The target is a DNA-packaging protein from Enterobacterales.

Target sequence: MAVLLNKSDMAASLGISVQAFDKWGVIPSERKGREVLYDVKSVLENRLAHQQRKQQPEDDEEADLEKRLLLARTALTEEQAVGQKLKNERDLRRVVDTEFCTFSLIRLAGEIGAVLDALPLSIQRRFPGMKDHQLAFIKTEIARTMNIAANVGDKLPGMLDEYIRTSAE

Starting minibinder: MEKITKEELREFLREQREKLEKAIKEYAPETDPERQLRFAKEVIGIVAQALEGLEEALKNGVPIDIEIFEELLEIYRLLKSFANS

Here is the predicted structure of the unmutated complex.
Amino acid sequence: MAVLLNKSDMAASLGISVQAFDKWGVIPSERKGREVLYDVKSVLENRLAHQQRKQQPEDDEEADLEKRLLLARTALTEEQAVGQKLKNERDLRRVVDTEFCTFSLIRLAGEIGAVLDALPLSIQRRFPGMKDHQLAFIKTEIARTMNIAANVGDKLPGMLDEYIRTSAE
Amino acid sequence: MEKITKEELREFLREQREKLEKAIKEYAPETDPERQLRFAKEVIGIVAQALEGLEEALKNGVPIDIEIFEELLEIYRLLKSFANS
Repeated sequence: MAVLLNKSDMAASLGISVQAFDKWGVIPSERKGREVLYDVKSVLENRLAHQQRKQQPEDDEEADLEKRLLLARTALTEEQAVGQKLKNERDLRRVVDTEFCTFSLIRLAGEIGAVLDALPLSIQRRFPGMKDHQLAFIKTEIARTMNIAANVGDKLPGMLDEYIRTSAE
Repeated sequence: MEKITKEELREFLREQREKLEKAIKEYAPETDPERQLRFAKEVIGIVAQALEGLEEALKNGVPIDIEIFEELLEIYRLLKSFANS
């Protein structure tokens, strides 16, 4: 047997104003003369449905939309999978993982060291008027810089040399 | 250079690369030996600072990406051009 209350008694039983109850939009179950009667079951069903919507606020509504789009994307995978897969594969080819980049940087630091090692001869050729003590200062700075490059290079002695050669082609 | 991010390392290397480009361009017409010495020290110093920053970043486990590699590669090419010119 359903429990039927008028609007005022229902609102009072729920601990809310009549105006707040009206805003809920519960459909009346019966009309008794001039009174409109509400079924407690219908009120509870209304509030459960509302709470489900509220537990999905605007951010959760965007997440629900993304979930529905994900499901639709799954259903459309056959139509768009090749195009999306190729785009993702292109983006991944442009992304180089951190371990490879670290190895490549250490190798490149060693190449910088090799250029620095040859630099005093290049300077002497270009600037034959440079005094011997000036050249000695430059050689000291080059040696310090080469030591820094070697320290970088010593951190990971194994490198992916094959990858560098194949990528540099 | 403690506690730098990947983005800060990239920006630092980019700044060193730009300084190096400028120094090499301004260096080419110089004939005075004392000014030649200052330019050579500047070029070597920029490379040293770039390598020191890289060493510190690697020691602290900073992740390295392709953009960081490309900045150092350009520094290498500039230095090699300087050495060969």

Every structure and effect described here is a computed prediction, and none rests on a binding measurement.

## Variant 1: Y76F

Binder Y76, in helix 3, lies against target L108, E111, I112 and V115, and Y76F removes its hydroxyl. The swap is expected to hurt. Phenylalanine keeps the same neighbours, but binder L37 loses target I138, and binder L72 loses target L108 and I112. The hydroxyl may suit the polar edge of this patch, near E111, and help seat the binder. The starting design remains the parent sequence, on which the next swap is made.

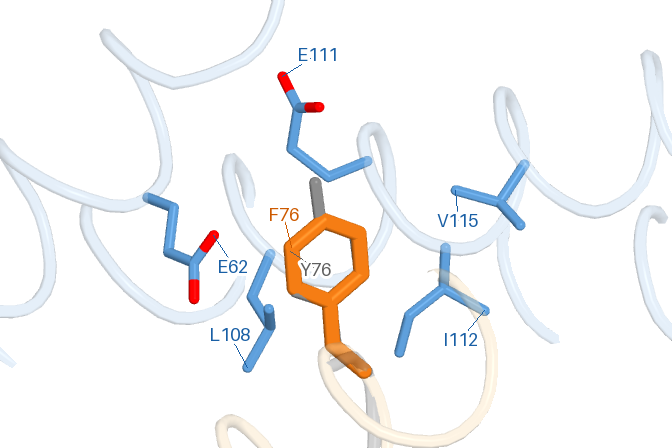
Y76F among target L108, E111, I112 and V115, with the old side chain in gray overlaid on the new pose, the new one in orange and target residues in blue. In every panel, a dashed line is a polar contact in that particular model; the text goes by what most predictions agree on, which may be fewer bonds.

## Variant 2: P63V

P63V replaces a binder loop proline that only grazes target T98. Predicted binding is unchanged, and the swap is set aside. Valine is just as marginal against T98, although binder I66 now meets target F100. The loop apparently does not depend on the rigidity of proline.

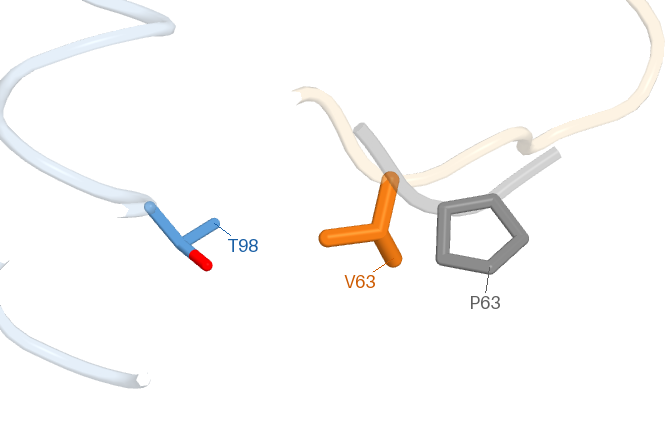
P63V beside target T98.

## Variant 3: L79V

In helix 3, L79V shortens a binder leucine that rests on target V115 and L116. This is predicted to diminish binding, so leucine stays. Valine holds V115 but no longer reaches L116, and that lost hydrophobic contact is the likely cost. A new salt bridge between binder E55 and target K155 does not make up for it.

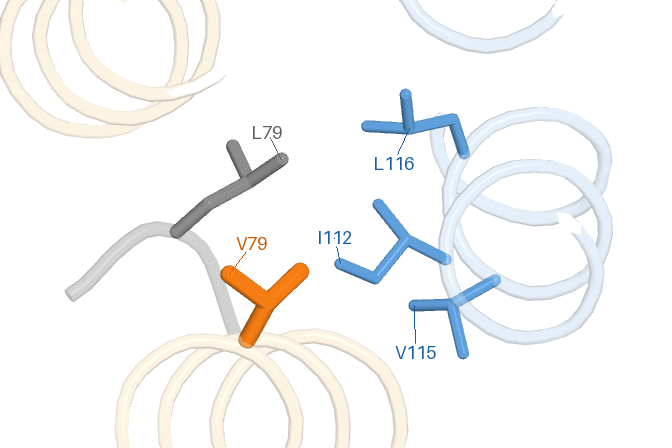
L79V with target I112, V115 and L116.

## Variant 4: A48E

Binder A48, in helix 2, sits against target T145; A48E makes it longer and negatively charged. The expected effect is neutral, and alanine is retained. Glutamate spreads across target R144, T145 and I148, but it approaches the like charge of target E141, while binder E52 loses its salt bridge to R144. Added packing and poorer electrostatics may cancel.

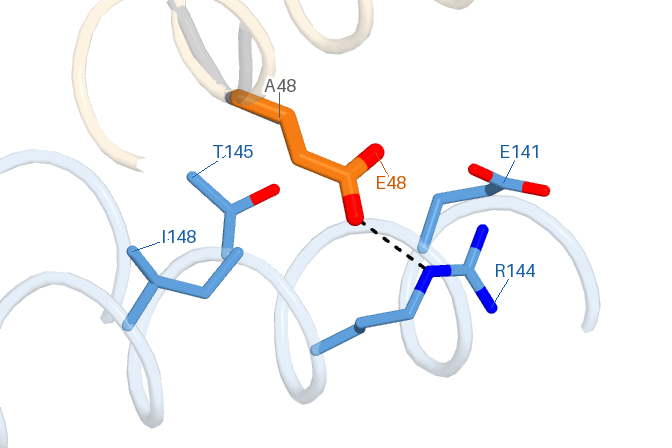
A48E with target E141, R144, T145 and I148.

## Variant 5: D65L

D65L puts a hydrophobic side chain in place of a binder loop aspartate that brushes target C101. It is expected neither to help nor to hurt, and is not kept. Leucine finds no lasting partner, so it probably buries little surface. Binder L54 and L72 also lose touch with target L105, without evident cost.

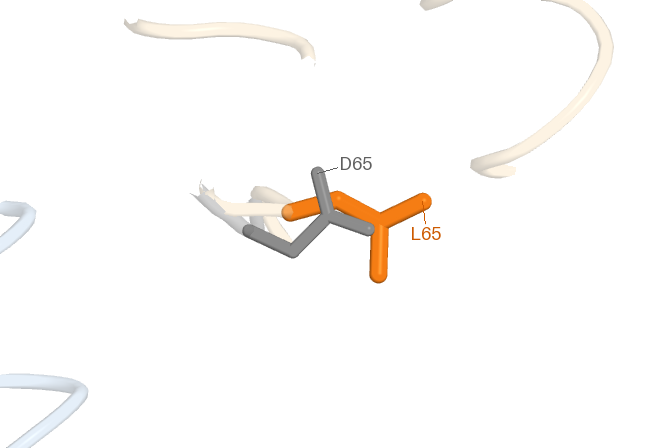
D65L, with no target residue near enough to show.

## Variant 6: L73S

Binder L73, in helix 3, leans on target L108, and L73S makes it small and polar. The swap is predicted to boost binding and enters the parent sequence. Serine hardly reaches L108, while binder K41, in helix 2, gains contact with target I138. The binder may settle a little differently, but the local contacts do not explain the gain.

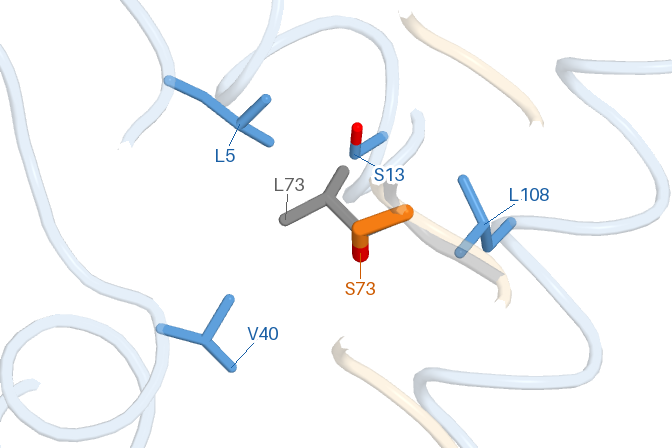
L73S with target L108, L5, S13 and V40.

## Variant 7: L79Y

L79Y introduces a bulky aromatic ring where the binder leucine meets target V115 and L116. It is expected to hurt severely and is discarded. The variant cannot be placed reliably on the target, so its contacts are unknown. Taken with L79V, the result suggests a space that valine underfills and tyrosine overcrowds.

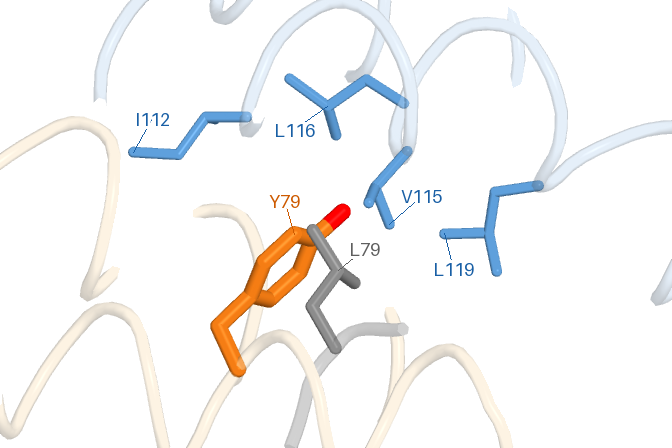
L79Y with target I112, V115, L116 and L119.

## Variant 8: L51I

Binder L51, in helix 2, nestles among target I112, I148 and A149. L51I preserves its volume but moves the branch next to the backbone. The swap is predicted to diminish binding sharply, and leucine stays. Isoleucine keeps those partners and adds target A109 and T145, while binder E55 gains target I148. The contacts alone do not account for the loss; possibly the altered shape fits poorly between closely packed helices.

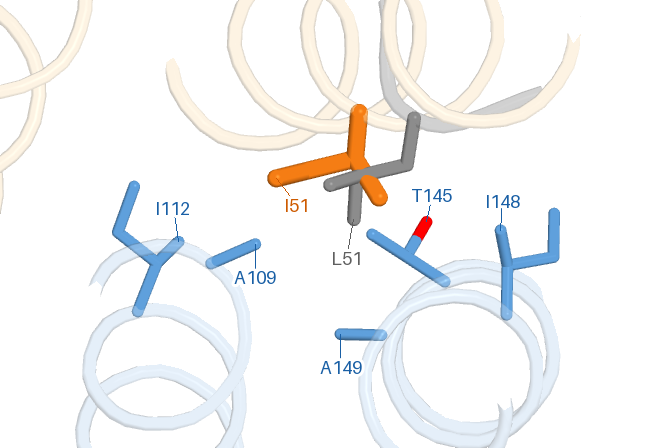
L51I among target A109, I112, T145, I148 and A149.

## Variant 9: P33G

P33G exchanges a rigid proline for flexible glycine early in binder helix 2, where the proline has no persistent contact with the target. This variant is expected to help and becomes the parent sequence, carrying L73S with it. Glycine only skims target G129, M130 and Q134, but nearby binder Q36 gains a hydrogen bond to the G129 backbone and rests against M130. Removing the ring plausibly lets this end of the helix approach the target loop.

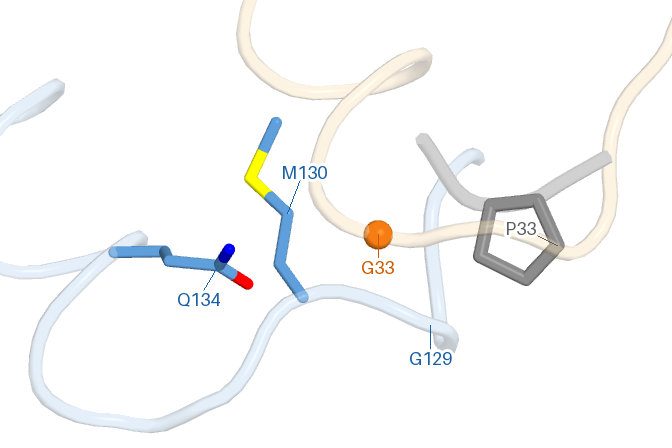
P33G near target G129, M130 and Q134.

## Variant 10: Y76F with G33 and S73

Y76F is now made in the updated parent sequence, where binder Y76 still contacts target L108, E111, I112 and V115. Once again it is predicted to diminish binding, and tyrosine is retained. The ring keeps its partners, binder E55 gains a hydrogen bond to target N151, and binder I66 meets target C101. The contact losses of variant 1 do not recur, which points toward the hydroxyl itself, although no specific bond explains its value.

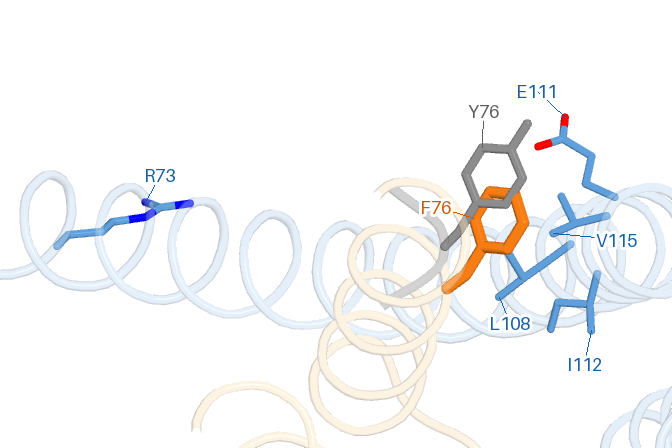
Y76F with target R73, L108, E111, I112 and V115.

## Variant 11: L72V

L72V trims a leucine in binder helix 3 that touches target L105, L108 and I112. Little change in binding is predicted, and the parent sequence stands. Valine gives up I112, perhaps tolerably because binder L51 and Y76 also cover it. Elsewhere, binder E55 meets target N151, and binder K6 nears the like charge of target R94.

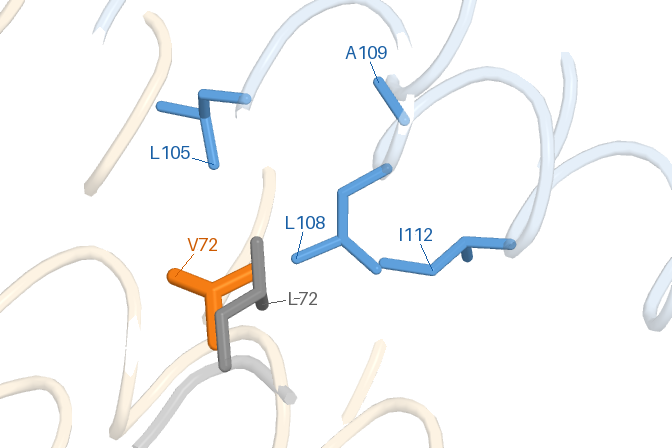
L72V with target L105, L108, A109 and I112.

## Variant 12: F69L

The ring of binder F69, in helix 3, covers target S104, L105 and L108; F69L substitutes an aliphatic group. Predicted binding holds level, and the swap is not adopted. Leucine trades L108 for target C101, while binder E55 hydrogen-bonds to target N151 and binder K80 reaches target V115. Hydrophobic coverage seems to suffice here without a ring.

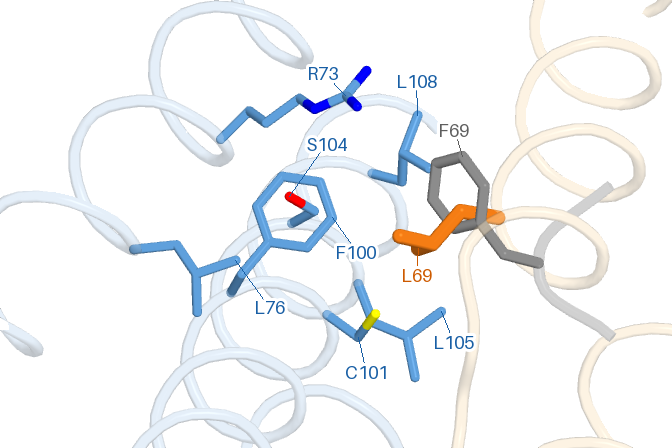
F69L with target residues including C101, S104, L105 and L108.

## Variant 13: F39Y

F39Y adds a hydroxyl to a ring in binder helix 2 that lies against target F127. No appreciable effect is expected, so phenylalanine stays. Tyrosine preserves the aromatic contact, and its hydroxyl appears to find nothing useful to do.

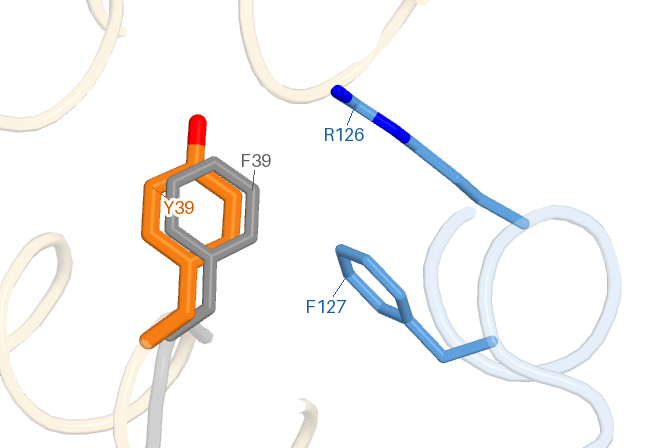
F39Y beside target R126 and F127.

## Variant 14: S73M

S73M returns a long hydrophobic side chain to the spot where binder S73 scarcely meets target L108. The swap is predicted to leave binding about the same, and serine is kept. Methionine restores the L108 contact, binder E55 hydrogen-bonds to target N151, and binder I66 touches target C101. Since serine and methionine fare alike, the earlier gain from L73S is unlikely to reflect a simple need for small size or polarity.

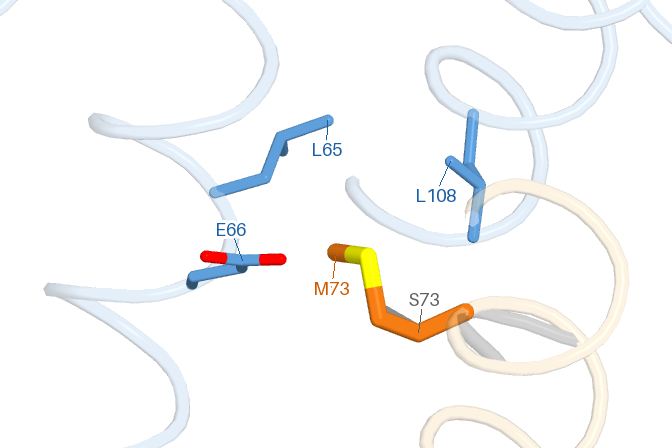
S73M with target L65, E66 and L108.

## Variant 15: K59W

Binder K59, in helix 2, makes glancing contact with target K155, and K59W replaces its positive charge with a broad ring. The expected result is a draw, leaving the parent sequence as it is. Tryptophan settles against K155, but this peripheral contact may be too exposed to contribute much.

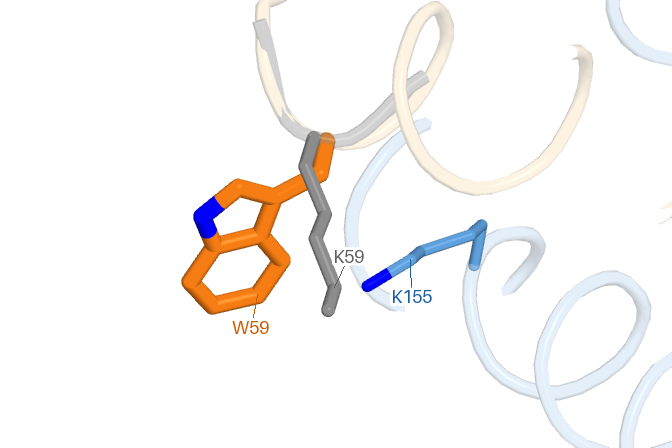
K59W beside target K155.

## What the target favors

The best design overall carries P33G and L73S. It is predicted to bind far better than the starting minibinder, with a confidently modelled interface.

Final sequence: MEKITKEELREFLREQREKLEKAIKEYAPETDGERQLRFAKEVIGIVAQALEGLEEALKNGVPIDIEIFEELSEIYRLLKSFANS

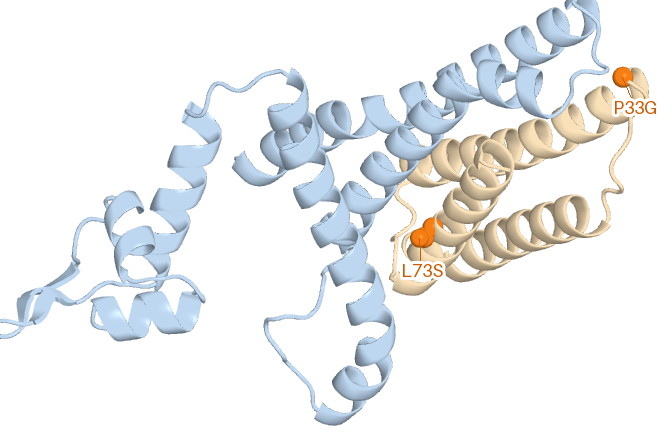
The whole final complex, with the target in pale blue, the binder in pale orange and the changes P33G and L73S as orange spheres.

The predictions favor a closely fitted hydrophobic face on binder helices 2 and 3. Along helix 2, L37, A40, I44 and L51 follow a target surface that includes I138, I142, I148 and I112. Along helix 3, F69, L72, Y76, L79 and F82 cover target L105, L108, I112, V115, L116 and L119. Polar contacts border this face: binder E52 pairs with target R144, and the backbone at binder F82 and A83 hydrogen-bonds to target R126 and S122.

Of the binder positions varied, the most demanding are 51, 76 and 79. The predictions favor leucine over isoleucine at 51, tyrosine over phenylalanine at 76, and leucine over both valine and tyrosine at 79, so even conservative swaps deserve caution there. They also prefer glycine to proline at 33, where it appears to help binder Q36 engage the target loop, and serine to leucine at 73, with methionine about as good as serine. Positions 69 and 72 tolerate smaller hydrophobic residues. There is little predicted reward for placing an acid near target E141, or for adding hydrophobic side chains at peripheral binder positions 59, 63 and 65.